The surface covered by the binder comprised one face of a helix, a short loop and the strand that follows it, together with the amino terminus of the chain. It belonged to the small ribosomal subunit protein bS6 of Candidatus Caldatribacterium, and the binder was a 115-residue nanobody. All structures and effects on binding described here were computational predictions rather than measurements.

Target sequence: MQEYELGVVIRPTLTEDGVQSVVEKLKNTIVDQGGVVNAVDFWGKRRLAYPIEKQREGYYVFLRFAISPRNVAEVSRVVRYTEDILRHILVKEEKARSKEKPQAPEEAEVQALTGERETDVPTQSE

Starting nanobody: QVQLQESGGGLVQAGGSLRLSCAASGSIAGFRQLTWYRQAPGKQREWVATMNYNGATYYASSVEGRFTLSRDNAKNTVYLQMNSLKPEDTAVYYCNLWESNRDYWGQGTQVTVSS

Structure prediction before any mutation:
Amino acid sequence: MQEYELGVVIRPTLTEDGVQSVVEKLKNTIVDQGGVVNAVDFWGKRRLAYPIEKQREGYYVFLRFAISPRNVAEVSRVVRYTEDILRHILVKEEKARSKEKPQAPEEAEVQALTGERETDVPTQSE
Amino acid sequence: QVQLQESGGGLVQAGGSLRLSCAASGSIAGFRQLTWYRQAPGKQREWVATMNYNGATYYASSVEGRFTLSRDNAKNTVYLQMNSLKPEDTAVYYCNLWESNRDYWGQGTQVTVSS
């Protein structure tokens, strides 16, 4: 299995229970695909660099998990079709782990999470 | 409601072994993940090992090869066999059982590894 980190920006208009429900949906998806969830980090509500869908804030949550690479695309698909998720980034974890996250994605990754830029990668997105 | 009680911690010399137990007050057969975490003083809680519902196991790189996770559904108990212990393994160890929308946590058991 390969290790990944999924960062999501969740709609700020949800209650805390709503945010938890989104996260539980993602955890269940990972486990249903034969993966294991290693960690869930809630960073709380944060201001966005730019508005996404008229939202100026979002709940930042990071999930670390292991899954077969052939099954990770389904996790990405579920994330893309979850309307309460404004943005996401999925990153393959490196073996040389830092105790910090790969920083709240470097500037470019943060921009991807804010929705100003691009399609999310899984890199094989063609 | 399921209650969890960890046991088996204690003081051990480096290179030694301990077996931690997590006894549940109810059935563990339906849980989706069975996880051990640990927390040393002044540090963040660290993931140690997870078993998913189909028996697949996954370990943090710092413990892989030394720790073994197992379960006994008849006794409603999860085990962590810890071999070749190092002073860096000193922490309070917590058992977590997750079932879809519900997490259950034990109160923890102390493991102290002296050099």

Residues are numbered sequentially along each chain, not by an antibody scheme. In the starting model, the target helix presented E24, K27, N28, V31 and D32. From CDR1 of the binder, R32 formed a salt bridge with D32, hydrogen-bonded to N28 and lay against V31. From CDR3, W98 stretched across E24, K27, N28 and V31 and hydrogen-bonded to E24, while D103 sat near the like charge of that glutamate. The target strand was held by the binder's Q33 at V37, T50 and Y58 at V36, and framework W47 at N38. Each design was compared with the parent sequence, meaning the best one found up to that point, and all mutations were in the binder.

Applied to the starting nanobody, Y58→F + N101→G was predicted to favor binding. In CDR2, F58 rested on the target's M1 and V36 as the tyrosine had, so this nonpolar patch did not appear to need the hydroxyl. In CDR3, N101 had only grazed the target's E24, whereas G101 hydrogen-bonded to it through the backbone, perhaps because glycine allows the loop more conformations. The two contributions could not be separated, and both mutations were carried forward.

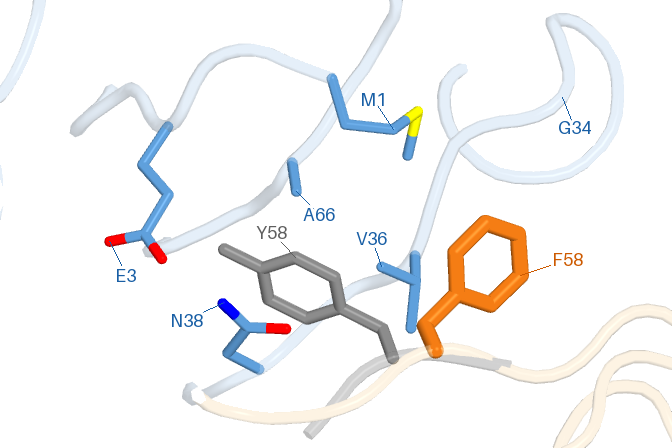
Y58→F near target M1, V36 and N38, with the old side chain in gray, the new one in orange and target residues in blue. Throughout, dashed lines are the polar contacts of just the one model drawn; the text goes by what most predictions agree on, which may be fewer bonds.

R32→Q + F58→W was expected to strongly disfavor complex formation. No reliable bound arrangement emerged. Glutamine can form hydrogen bonds but lacks the charge with which R32 had paired with the target's D32, and tryptophan may have been too large for the place of F58 on M1 and V36. The parent sequence was retained.

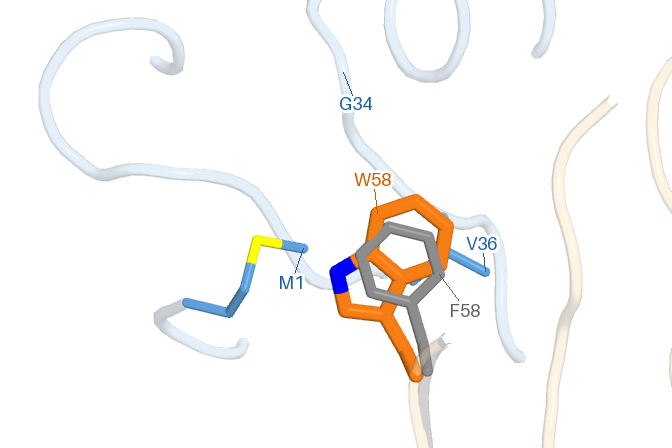
F58→W beside target M1, G34 and V36, with the variant overlaid on the parent's pose.

The R32→H + G101→R variant was predicted to associate far less readily than the parent sequence. It could not be placed on the target with confidence. Histidine is shorter than arginine and mostly neutral, making it a doubtful partner for the target's D32. R101 might have attracted E24, but could also have disturbed the backbone hydrogen bond that G101 made there. Neither mutation was kept.

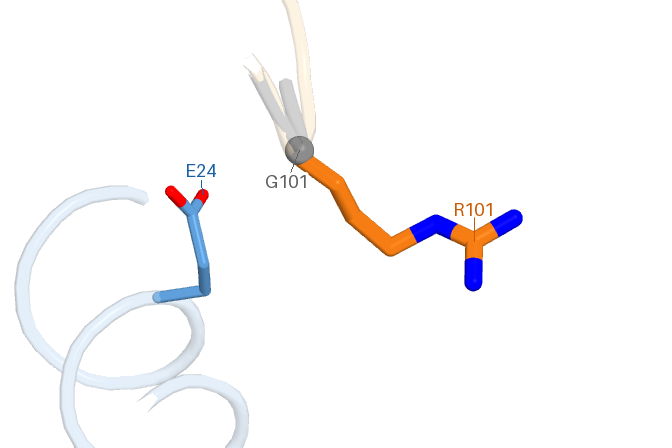
G101→R near target E24, superimposed on the parent's pose.

The binder was next changed by R32→N + Y53→W, and severe impairment followed in the prediction. The docking was again uncertain. Asparagine offered neither the reach nor the charge that had linked R32 to the target's N28 and D32, while tryptophan enlarged a CDR2 side chain already lying against the target's V31. Either could have been responsible, and the design was set aside.

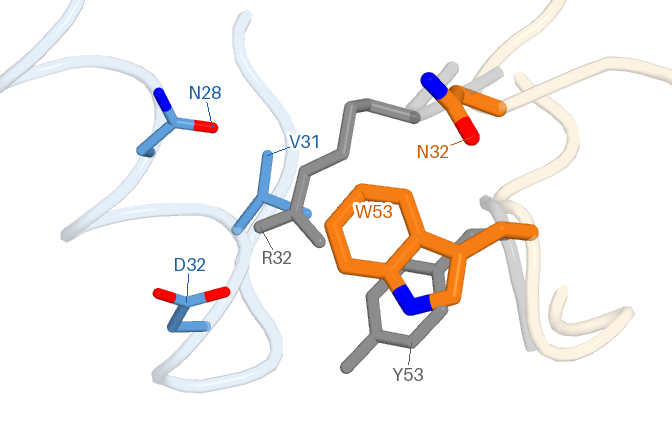
R32→N + Y53→W near target N28, V31 and D32, shown in the parent's pose.

Given A29→E + N52→Q, the model expected improved binding. Position 29 in CDR1 made no lasting contact with the target as either residue. In CDR2, Q52 preserved the hydrogen bond from N52 to the backbone of the target's G35, using an amide one methylene longer. Meanwhile the binder's Q33 lost its packing against V31 and V36. These contacts did not account for the gain, but the design became the parent sequence.

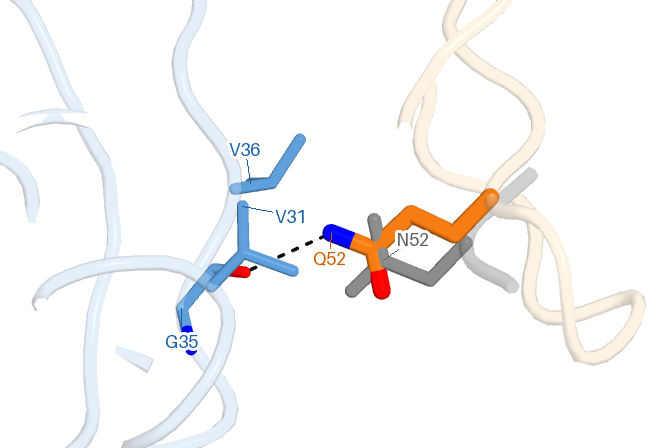
N52→Q alongside target V31, G35 and V36.

Introduced into this parent, Q33→W + F58→M was predicted to weigh heavily against binding. No dependable complex was obtained. Q33 in CDR1 had both lain against the target's V37 and hydrogen-bonded to its backbone, a geometry that a bulky indole was unlikely to reproduce. Methionine kept position 58 hydrophobic but gave up the flat ring covering M1 and V36. The pair was discarded.

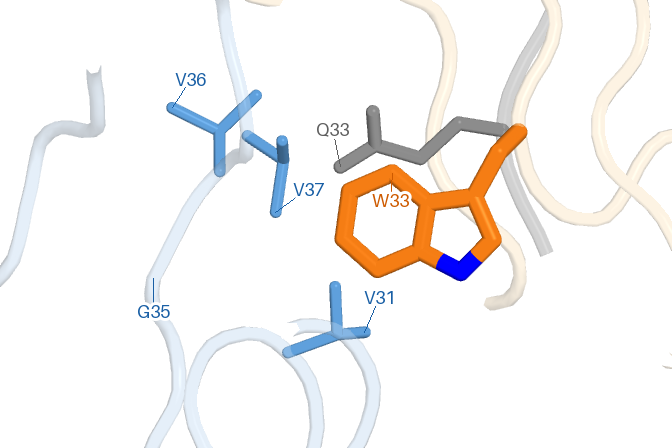
Q33→W near target V31, V36 and V37, overlaid on the parent's pose.

R32→Y + T50→Q likely made complex formation much less favorable, according to the model. The binder's position was left unresolved. Tyrosine might in principle cover the target's V31, but it could not replace the salt bridge to D32. In CDR2, the compact T50 that had sat against the target's V36 gave way to a longer, more polar side chain. The parent sequence stood.

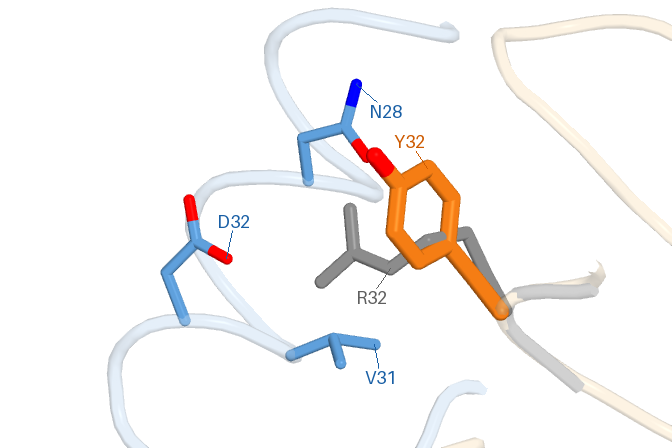
R32→Y beside target N28, V31 and D32, placed in the parent's pose.

The related R32→Y + T50→Y variant was computed to associate much less readily than the parent sequence. An aromatic ring at position 50, facing the target's V36, yielded no more certain a complex than glutamine had. The shared loss of R32 was the simplest explanation, although both replacements for T50 were also larger than threonine and may have crowded the strand. This design was also dropped.

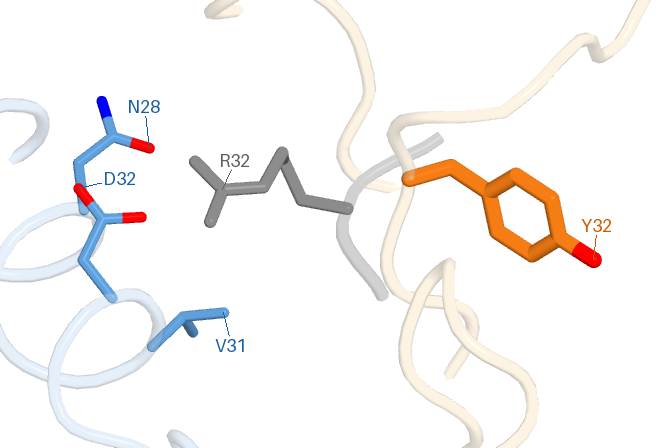
R32→Y from the design containing T50→Y, overlaid on the parent's pose near target N28, V31 and D32.

With Q52→N + S100→R, the predicted consequence was a large impairment of binding. The restored N52 still hydrogen-bonded to the backbone of the target's G35, and the binder's Q33 regained its contact with V31. In CDR3, S100 had only brushed the target's E24, and R100 did little more at E24 and N28. Nothing in these contacts explained so large a loss, and the mutations were not adopted.

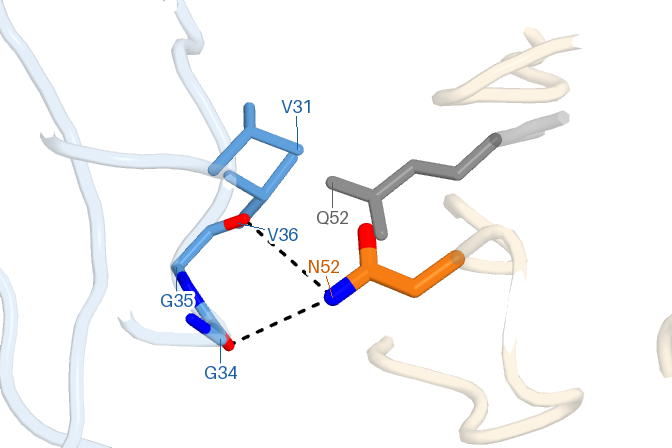
Q52→N near target V31, G34, G35 and V36.

For Y53→S + A56→N, the model anticipated better binding. Both positions lay in CDR2. Y53 had by then only a glancing contact with the target's V31, and neither S53 nor either residue at position 56 engaged the target consistently. Small polar side chains may have suited this margin of the interface, but no new contact explained the gain. Both mutations entered the parent sequence.

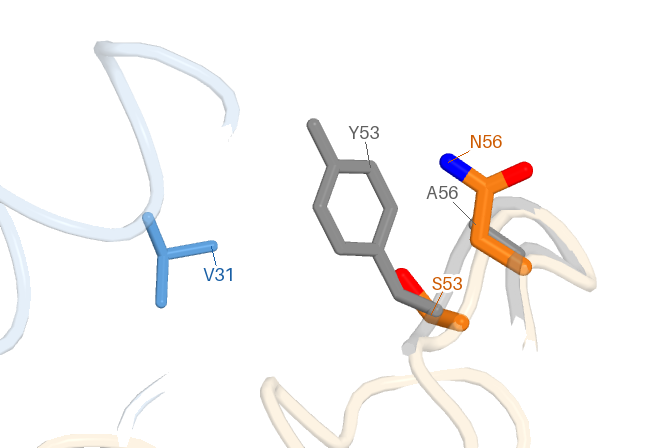
Y53→S + A56→N, with target V31 drawn.

Applied to that sequence, N54→L + E99→L was predicted to be roughly binding-neutral. Neither position 54 in CDR2 nor position 99 in CDR3 held a contact with the target, before or after, so the leucines found no surface to cover. The backbone hydrogen bond from the binder's G101 to the target's E24 disappeared, suggesting that it was dispensable. The parent sequence was left unchanged.

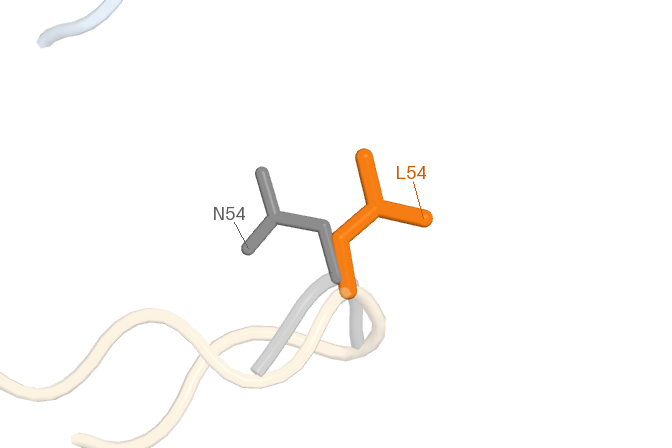
N54→L, with no target residue near enough to be drawn.

Q33→F + D103→V was expected to hinder complex formation severely. The model settled on no trustworthy arrangement. Phenylalanine had no side-chain group to hydrogen-bond to the backbone of the target's V37. D103 in CDR3, initially close to the target's E24, formed a salt bridge with K27 in this parent, which valine could not maintain. Either loss may have mattered, and neither mutation was retained.

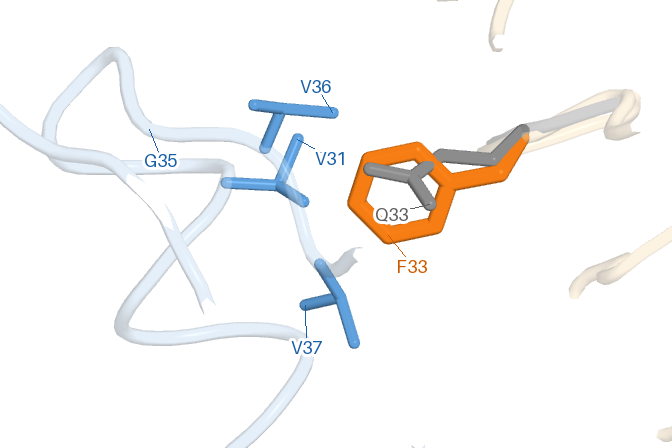
Q33→F near target V31, V36 and V37, superimposed on the parent's pose.

The R32→D + W98→Y variant was predicted to associate far less readily than the parent sequence. It also moved to a different site. The new aspartate paired with the target's K45, while Y98 lay against K45, R46, R47 and E57, hydrogen-bonding to E57 and the backbone of R47. At the original helix, the aspartate would presumably have been repelled by the target's own D32, and tyrosine would have covered less surface than tryptophan. The new contacts evidently did not compensate, and the parent sequence was kept.

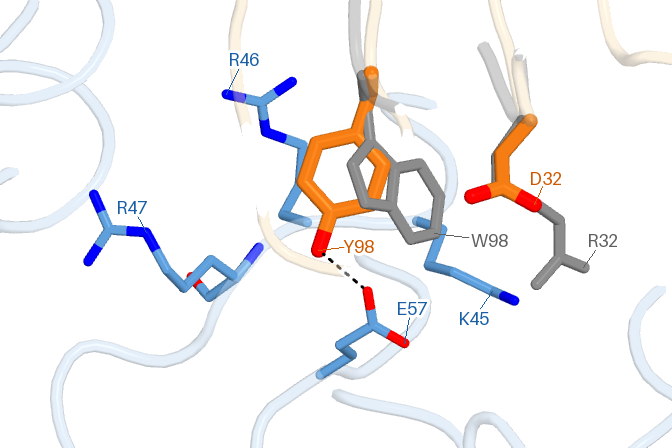
R32→D + W98→Y near target K45, R46, R47 and E57, with the parent binder laid onto the new pose.

The binder was then changed by E99→L + S100→R, which brought a predicted enhancement of binding. Position 99 remained out of contact, and R100 lost even the slight approach of S100 to the target's E24, so direct contacts offered no explanation. A more positive CDR3 may have been favorable near that glutamate. However, E99→L had earlier appeared in a neutral design and S100→R in a much poorer one, so any benefit probably depended on the surrounding sequence. Both were carried forward.

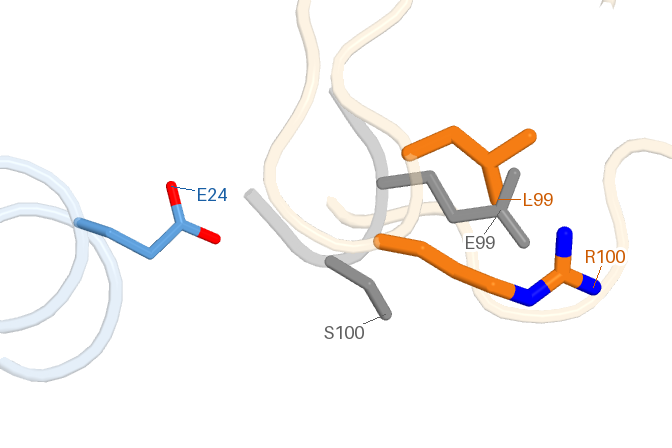
E99→L + S100→R in the vicinity of target E24.

Given Q52→F + F58→Y, the model expected greatly diminished binding. No convincing complex was found. Phenylalanine could not supply the hydrogen bond from Q52 to the backbone of the target's G35. Because tyrosine at position 58 had been accommodated on M1 and V36 in the starting model, Q52→F was the likelier cause, though it was not tested alone. The design was not taken further.

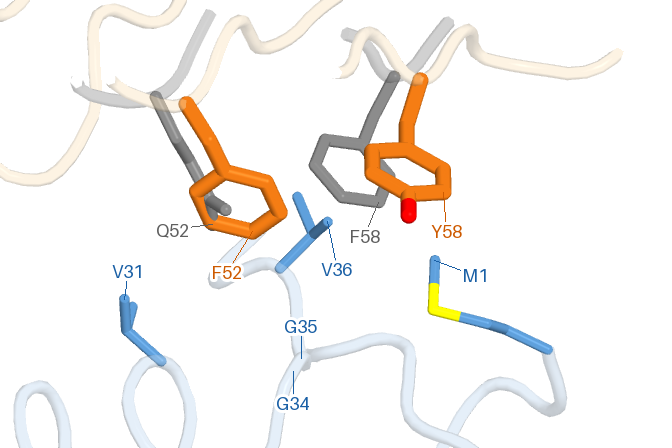
Q52→F + F58→Y near target M1, V31, G35 and V36, overlaid on the parent's pose.

The best design overall therefore carried A29→E + N52→Q + Y53→S + A56→N + Y58→F + E99→L + S100→R + N101→G. It was predicted to bind far better than the starting nanobody, with a confidently modelled interface.

Final nanobody: QVQLQESGGGLVQAGGSLRLSCAASGSIEGFRQLTWYRQAPGKQREWVATMQSNGNTFYASSVEGRFTLSRDNAKNTVYLQMNSLKPEDTAVYYCNLWLRGRDYWGQGTQVTVSS

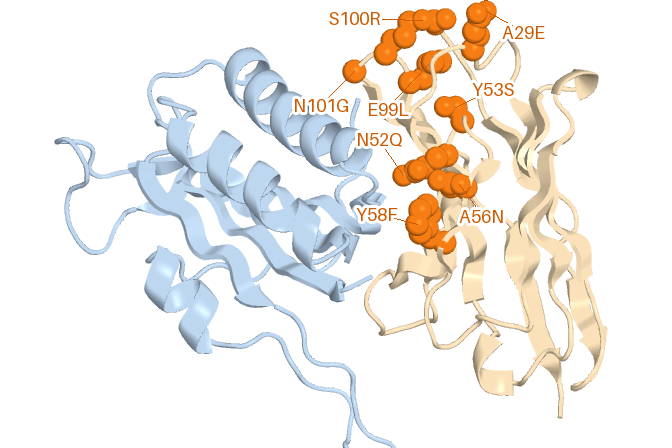
The final complex, with the target in pale blue, the binder in pale orange and side chains that differ from the start as orange spheres.

Against the target helix, the predictions favored a long, positive side chain at binder position 32, where arginine reached N28, V31 and D32. They also favored keeping the broad ring of W98 across E24, K27, N28 and V31, and the acidic D103 opposite K27. Along the target loop and strand, they favored polar groups able to bond to the backbone: the binder's Q52 at G35, Q33 at V37 and framework Y37 at N38. Packing came from the compact T50 on V36, F58 on M1 and V36, and W47 on N38.

Since mutations were always paired, the role of any single residue remained an inference. Nevertheless, every design that replaced R32, put an aromatic ring at position 33 or 52, enlarged T50, or placed tryptophan or methionine at position 58 was predicted to bind far worse. The predictions favored avoiding such changes, preserving the central charge pairs and backbone hydrogen bonds, and confining variation to conservative substitutions and the margins of the interface.